# Shaping a minibinder against a Fluviispira cupin

The target is a cupin type-2 domain-containing protein from Fluviispira, possibly just one domain of it.

Target sequence: MYKSRLVIIDNIINNTSSVVEDKNIEPTIELDDGHKITQLWYNEKTPCEPNGKRDQLEHFNFNIKPGAVHFIKTIFPPFSKIEAYAKENSCTIDADSYGFHSTTTIDFAVVIKGQMQLTTENGIVKLNEGDCLVQKATVHGWINIGSEPAVMAFVMLGAYVPDSFIIKSFQDPISGKKI

The site combines hydrophobic strand surfaces, helical segments and loops rich in aromatic and acidic side chains. The binder has 67 residues, forming a short strand and three helices.

Starting binder: MAFEKQFSPEQARRRREKFLETHARLMAKVIEAYENGEITEEEFQLYVWLINPSGGPLVVEVFIKRR

All structures and binding effects here come from computation, so they may be mistaken. Mutations are always in the binder, and each variant is built on and compared with the current lead, initially the starting design.

## F3Y + F7Y + I31V + E61I

What do two tyrosines near the binder's strand and two helix mutations do?

Prediction: This variant is probably a poorer binder. Binder Tyr7 adds a hydrogen bond to target Asp96, and Ile61 meets target Ile93. However, the binder shifts, and its central loop loses hydrogen bonds to target His101 and Trp142, which may outweigh the gains.

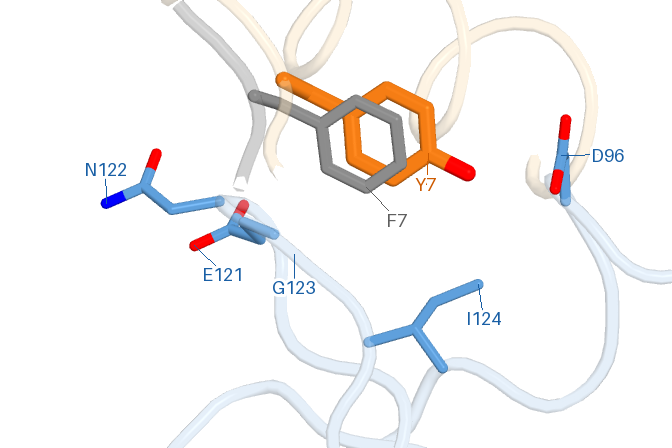
F7Y near target Asp96, Asn122 and Ile124, with the old side chain gray, the new one orange and target residues blue. Dashes in these pictures mark polar contacts in a single prediction; a bond that most other predictions lack is treated as absent in the text.

## F19Y + W49F + P53S

How does the binder respond to two aromatic swaps and losing a loop proline?

Prediction: The calculation strongly favors this variant, which becomes the current lead. Where Trp49 lay against target Phe60, the smaller Phe49 also reaches Ile29, Ile37 and Phe62, suggesting a better fit in this hydrophobic patch. Binder Tyr19 adds a hydrogen bond to target Ser102, while Ser53 gives up proline's contact with target Phe62. No mutation can be credited alone.

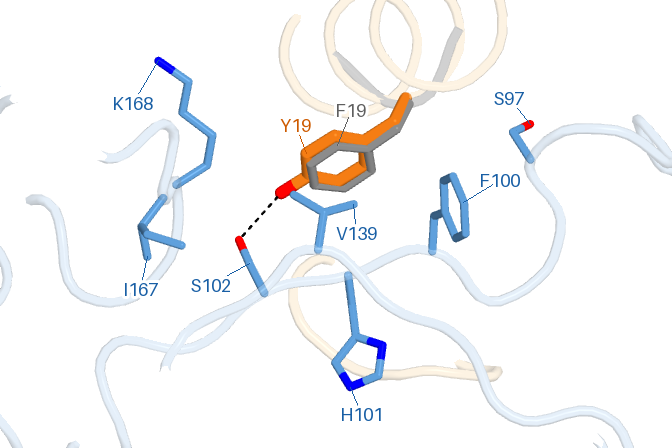
F19Y beside target Phe100, His101, Ser102 and Val139.

## E4V + F7A + A12L + M27K

What follows from changing the binder's strand region and first helix together?

Prediction: The variant is predicted to bind more weakly. Binder Ala7 lacks phenylalanine's packing along target Gly123 and Ile124, and binder positions 4 and 5 lose their backbone hydrogen bonds to Ile124. New contacts from Leu12 to target Glu121 and Lys27 to target Phe170 apparently cannot make up for the loosened strand.

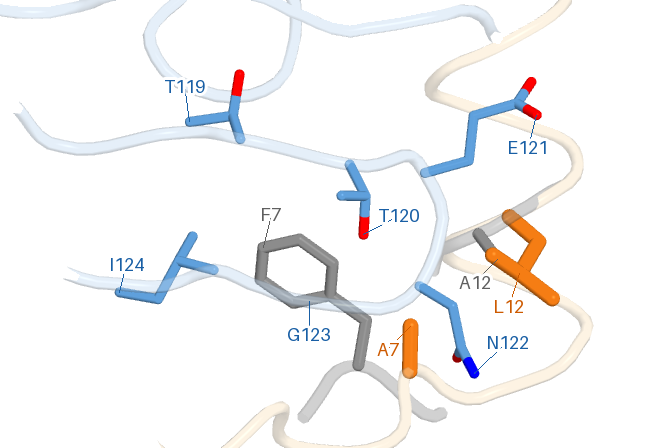
F7A and A12L along target Thr119 through Ile124.

## Y19Q + Q45A + L50M

Can glutamine stand in for a ring, alongside two mutations in the second helix?

Prediction: By the model, this variant is less likely to bind. Binder Tyr19 covered target Phe100, His101 and Val139 and bonded to Ser102, whereas Gln19 reaches only Phe100. Ala45 and Met50 keep their predecessors' partners, so the missing ring is the likeliest cause.

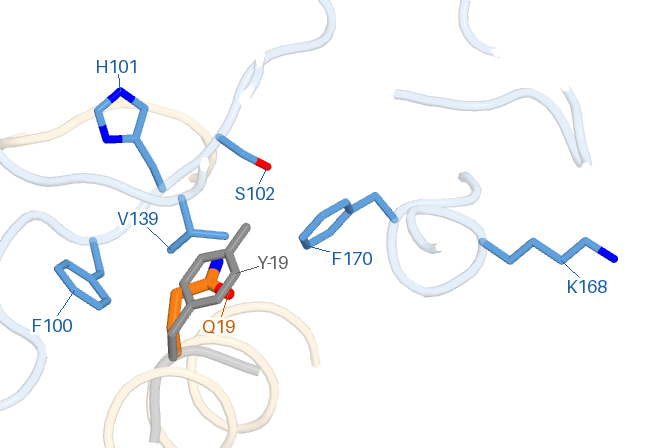
Y19Q near target Phe100, His101 and Val139.

## R15K + R16E + Y19F + V62K

What happens when charges are rearranged and a hydroxyl is removed?

Prediction: The calculation disfavors this variant. Binder Glu16 replaces a salt bridge to target Glu121 with a like-charge encounter, though it pairs with target Lys168. Lys15 loses arginine's hydrogen bond to the target Asp96 backbone, and Phe19 the bond to target Ser102. Lys62 pairs with target Asp32 as binder Arg66 loses that partner. The cost may be spread among these changes.

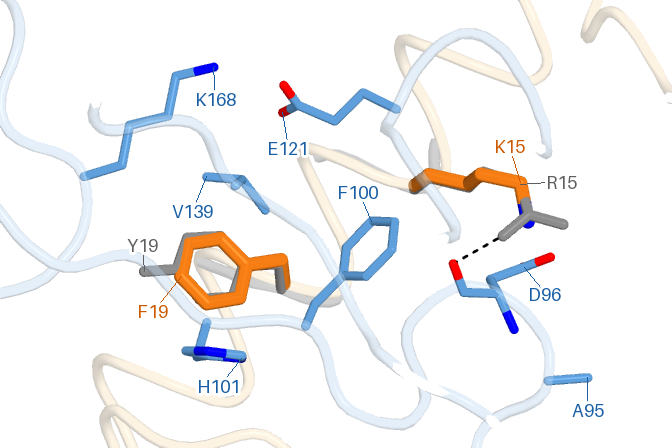
Y19F and R15K near target Asp96, Phe100 and His101.

## E4Q + F49L + G55Y

What if one ring leaves the second helix and another enters the third, with Glu4 neutralized?

Prediction: The result is a poorer predicted binder. Binder Leu49 no longer reaches target Ile29 or Ile37, and Gln4 loses the backbone pairing with target Ile124. Tyr55 packs widely, including against target His35 and Phe76, but extra contact need not mean a comfortable fit.

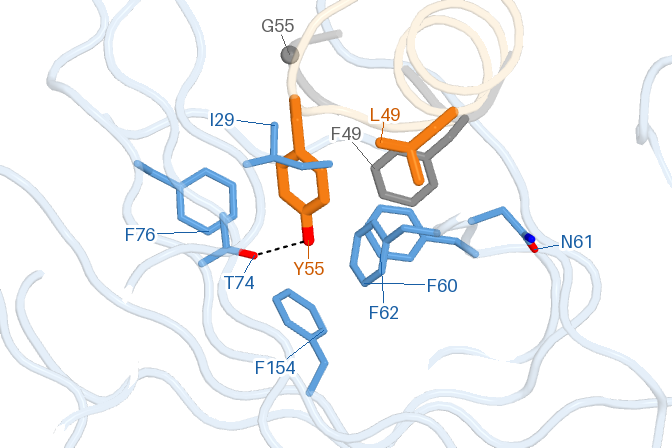
G55Y and F49L near target Ile29, Phe60, Phe62 and Phe76.

## F7V + A12T + I31M + F49Y

How does tyrosine at 49 fare alongside three nonaromatic replacements?

Prediction: Modelled binding is about the same. Binder Tyr49 keeps all of phenylalanine's partners, so the patch seems to accept either ring. Val7 packs less but retains its backbone bond to target Asn122, while Thr12 gains contact with target Glu121 and Met31 with target Pro173.

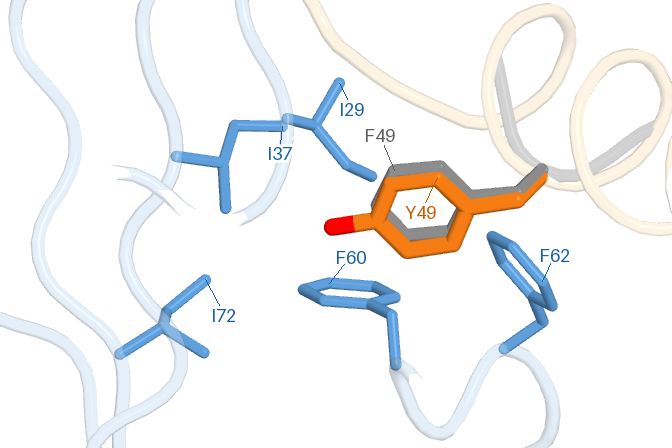
F49Y among target Ile29, Ile37, Phe60 and Phe62.

## A2W + L20Y + L46F + S54Y

What do four added aromatic side chains bring?

Prediction: This variant is less likely to bind, by the model. Binder Ser54 hydrogen-bonded to the target backbone at Gly99 and Trp142; Tyr54 trades those bonds for packing and a backbone bond to target His101, perhaps crowding the site. Trp2 remains peripheral, while Tyr20 and Phe46 mostly exchange partners.

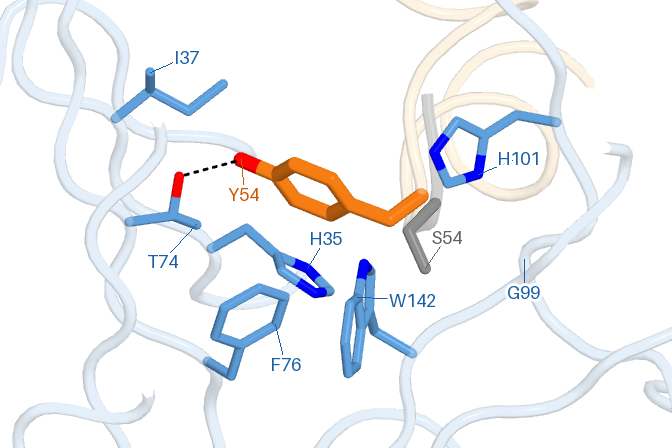
S54Y among target His35, Phe76, His101 and Trp142.

## F7E + L46I + L58F

What comes of an acid at 7 and two reshaped hydrophobic residues?

Prediction: Binding is predicted to be much weaker. Binder Glu7 loses the ring's packing on target Gly123 and Ile124, and binder Lys5 loses its strand pairing. Ile46 drops leucine's contacts with target Ile29 and Phe62. Phe58 keeps its neighbors and adds target Cys91, so the contacts point more toward the other two mutations.

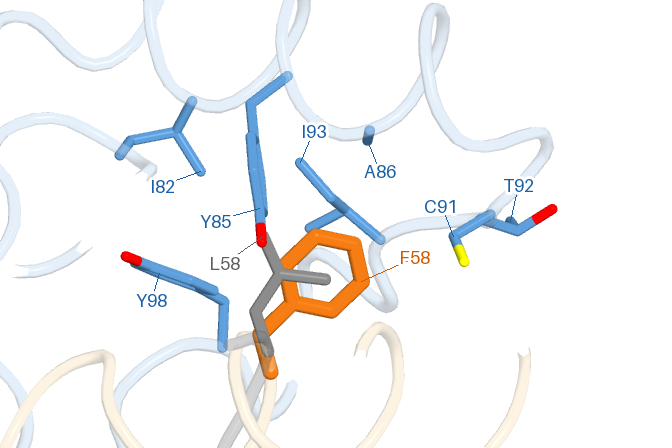
L58F beside target Tyr85, Ala86, Ile93 and Tyr98.

## Q45Y + S54D + V59I + V62I

How do a loop aspartate and three larger helix residues perform?

Prediction: The calculation has no real preference. Binder Tyr45 leaves target Phe62 for His59 and Asp172, and Asp54 exchanges serine's backbone partners for a hydrogen bond to target His101. Both isoleucines preserve the valines' packing, so gains and losses may balance.

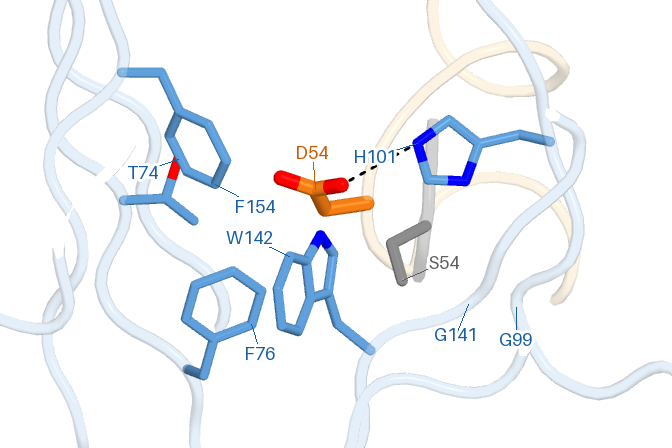
S54D near target Phe76, His101 and Trp142.

## F3Y + A12L + R16D

What does an acid at 16 do when paired with bulkier residues at 3 and 12?

Prediction: The variant is about as likely to bind, by the model. Binder Asp16 loses the salt bridge to target Glu121 but finds target Lys168. Tyr3 hydrogen-bonds to target Asn122, and Leu12 rests against target Glu121. A positive charge at 16 thus appears dispensable in this setting.

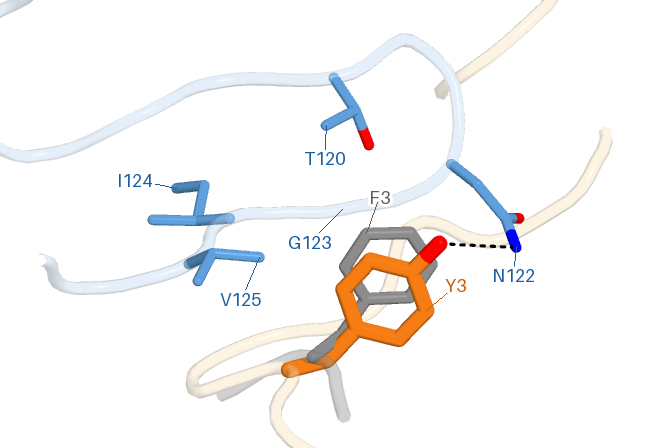
F3Y beside target Asn122, Gly123 and Val125.

## A12Y + R16N + R66W

What if two arginines go and two large rings arrive?

Prediction: This is a far poorer predicted binder. Binder Asn16 keeps a hydrogen bond to target Glu121 but no salt bridge, and Trp66 loses arginine's pairing with target Asp32. Tyr12 presses against Glu121, where its bulk might be awkward. These contacts do not fully explain so large a drop.

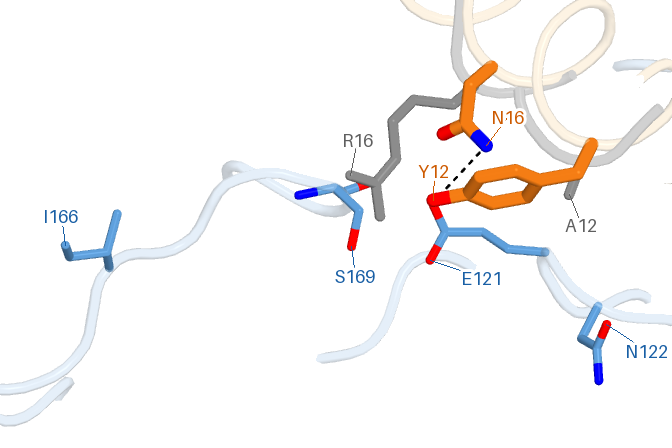
R16N and A12Y near target Glu121 and Asn122.

## R16H + F44L + R66K

And if histidine and lysine replace those arginines, with leucine at 44?

Prediction: Computed binding is essentially unchanged. Binder His16 and Lys66 hydrogen-bond to target Glu121 and Asn89, respectively, and Leu44 keeps the contact with target Pro173. Both salt bridges disappear again, so their loss alone seems unlikely to explain the previous result.

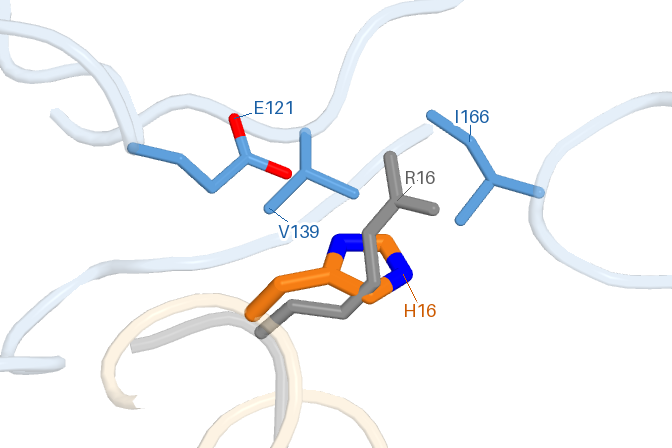
R16H beside target Glu121 and Ile166.

## R14K + K18L + Y19F + F44Y

What happens when two basic residues change and a hydroxyl moves from 19 to 44?

Prediction: The variant is neither favored nor disfavored by the calculation. Binder positions 14 and 18 lose salt bridges to target Asp96 and Asp94, while Tyr44 gains a hydrogen bond to target Asp172. Phe19 keeps its packing without bonding to target Ser102, suggesting that the ring matters more than the hydroxyl.

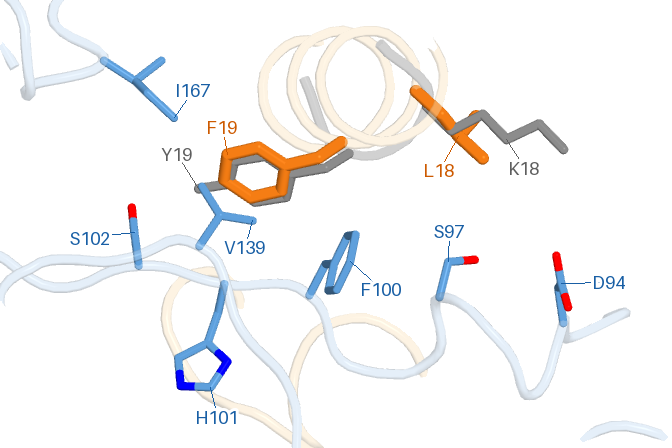
Y19F and K18L near target Asp94, Phe100 and Ser102.

## A2S + E4Q + K18R

What do three conservative mutations change?

Prediction: It is an equally good predicted binder, or nearly so. Binder Gln4 keeps its backbone pairing with target Ile124 this time, so glutamine need not break it. Ser2 stays peripheral. Arg18 adds a salt bridge to target Asp96 as binder Arg15 loses its own, plausibly an even trade.

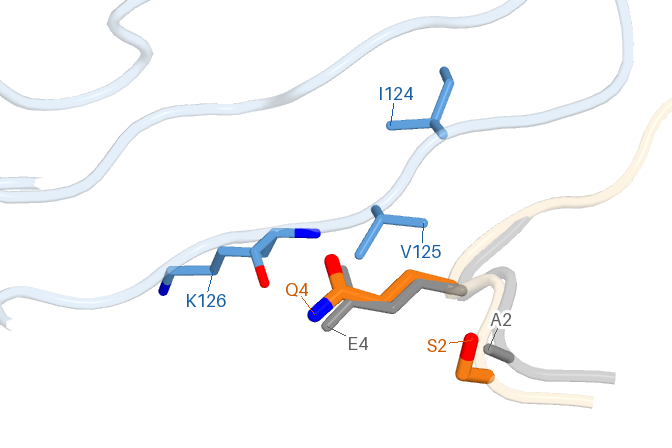
E4Q and A2S along target Ile124, Val125 and Lys126.

## L20E + Q45F + S54N + V59I

How does a loop asparagine fare with an acid and two hydrophobic replacements?

Prediction: This variant is predicted to bind more tightly and becomes the current lead. Binder Asn54 keeps serine's bond to the target Trp142 backbone and trades the Gly99 bond for one to His35. Phe45 moves from target Phe62 to His59 and Ile179, Ile59 extends from target Leu31 to Asp33 and Tyr85, and Glu20 shifts onto target Ile167. The benefit may be shared.

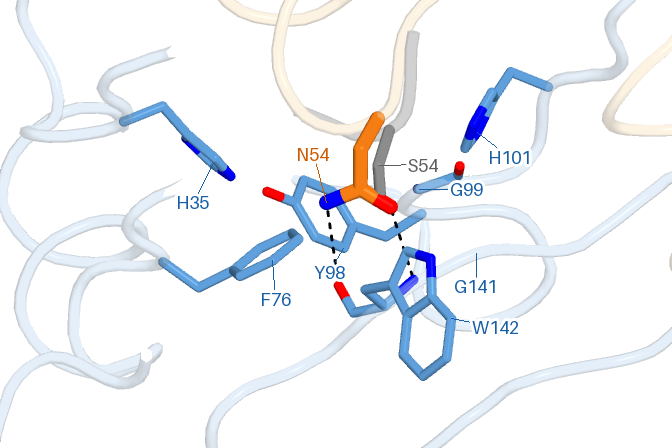
S54N among target His35, His101 and Trp142.

## F45Q + N54S + R66K

What does reversing two of those mutations do, with lysine at 66?

Prediction: Modelled binding hardly changes, and the current lead stays. Binder Gln45 returns to target Phe62, Ser54 regains the bond to target Gly99, and Lys66 keeps the bond to target Asn89. Phe45 and Asn54 therefore seem unnecessary for the preceding gain, whose source remains unresolved.

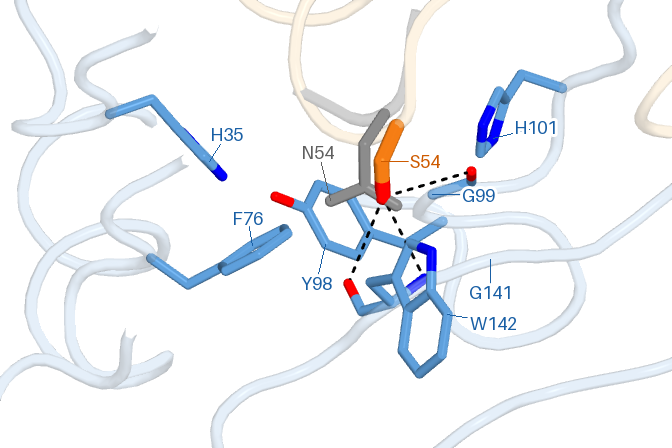
N54S near target Gly99, His101 and Trp142.

## What this target wants from a binder

The best design carries F19Y + W49F + P53S and L20E + Q45F + S54N + V59I. It is a far better predicted binder than the start, and its interface is modelled with confidence.

Final binder: MAFEKQFSPEQARRRREKYEETHARLMAKVIEAYENGEITEEEFFLYVFLINSNGGPLIVEVFIKRR

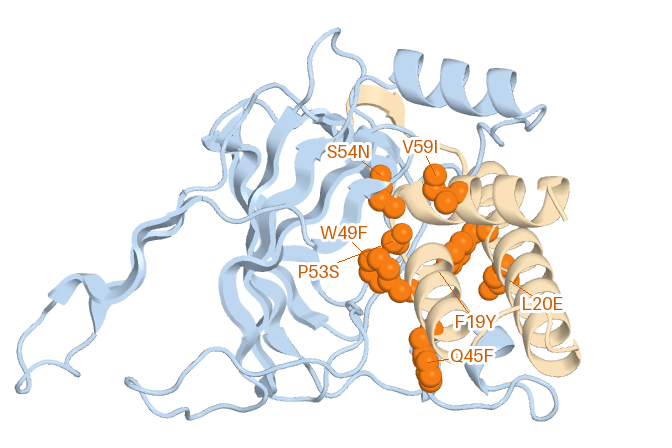
The final complex, with the target pale blue, the binder pale orange and side chains that differ from the start as orange spheres.

Because mutations came in groups, the preferences at individual positions are inferences. The predictions favor an intact binder strand paired with target Ile124, supported by a hydrophobic residue at binder position 7. They favor phenylalanine or tyrosine both at 19, against target Phe100, His101 and Val139, and at 49, against target Ile29, Ile37, Phe60 and Phe62. Position 54 suits a small hydrogen-bonding side chain near target His101 and Trp142. Binder Arg15 holds the target's Asp96 loop, while aliphatic residues at 58, 59 and 62 cover target Tyr85 and its neighbors.

Individual salt bridges appear replaceable. The predictions argue against variants that loosen the strand, remove the ring at 19 or 49, or put bulky aromatics at 12, 54, 55 or 66.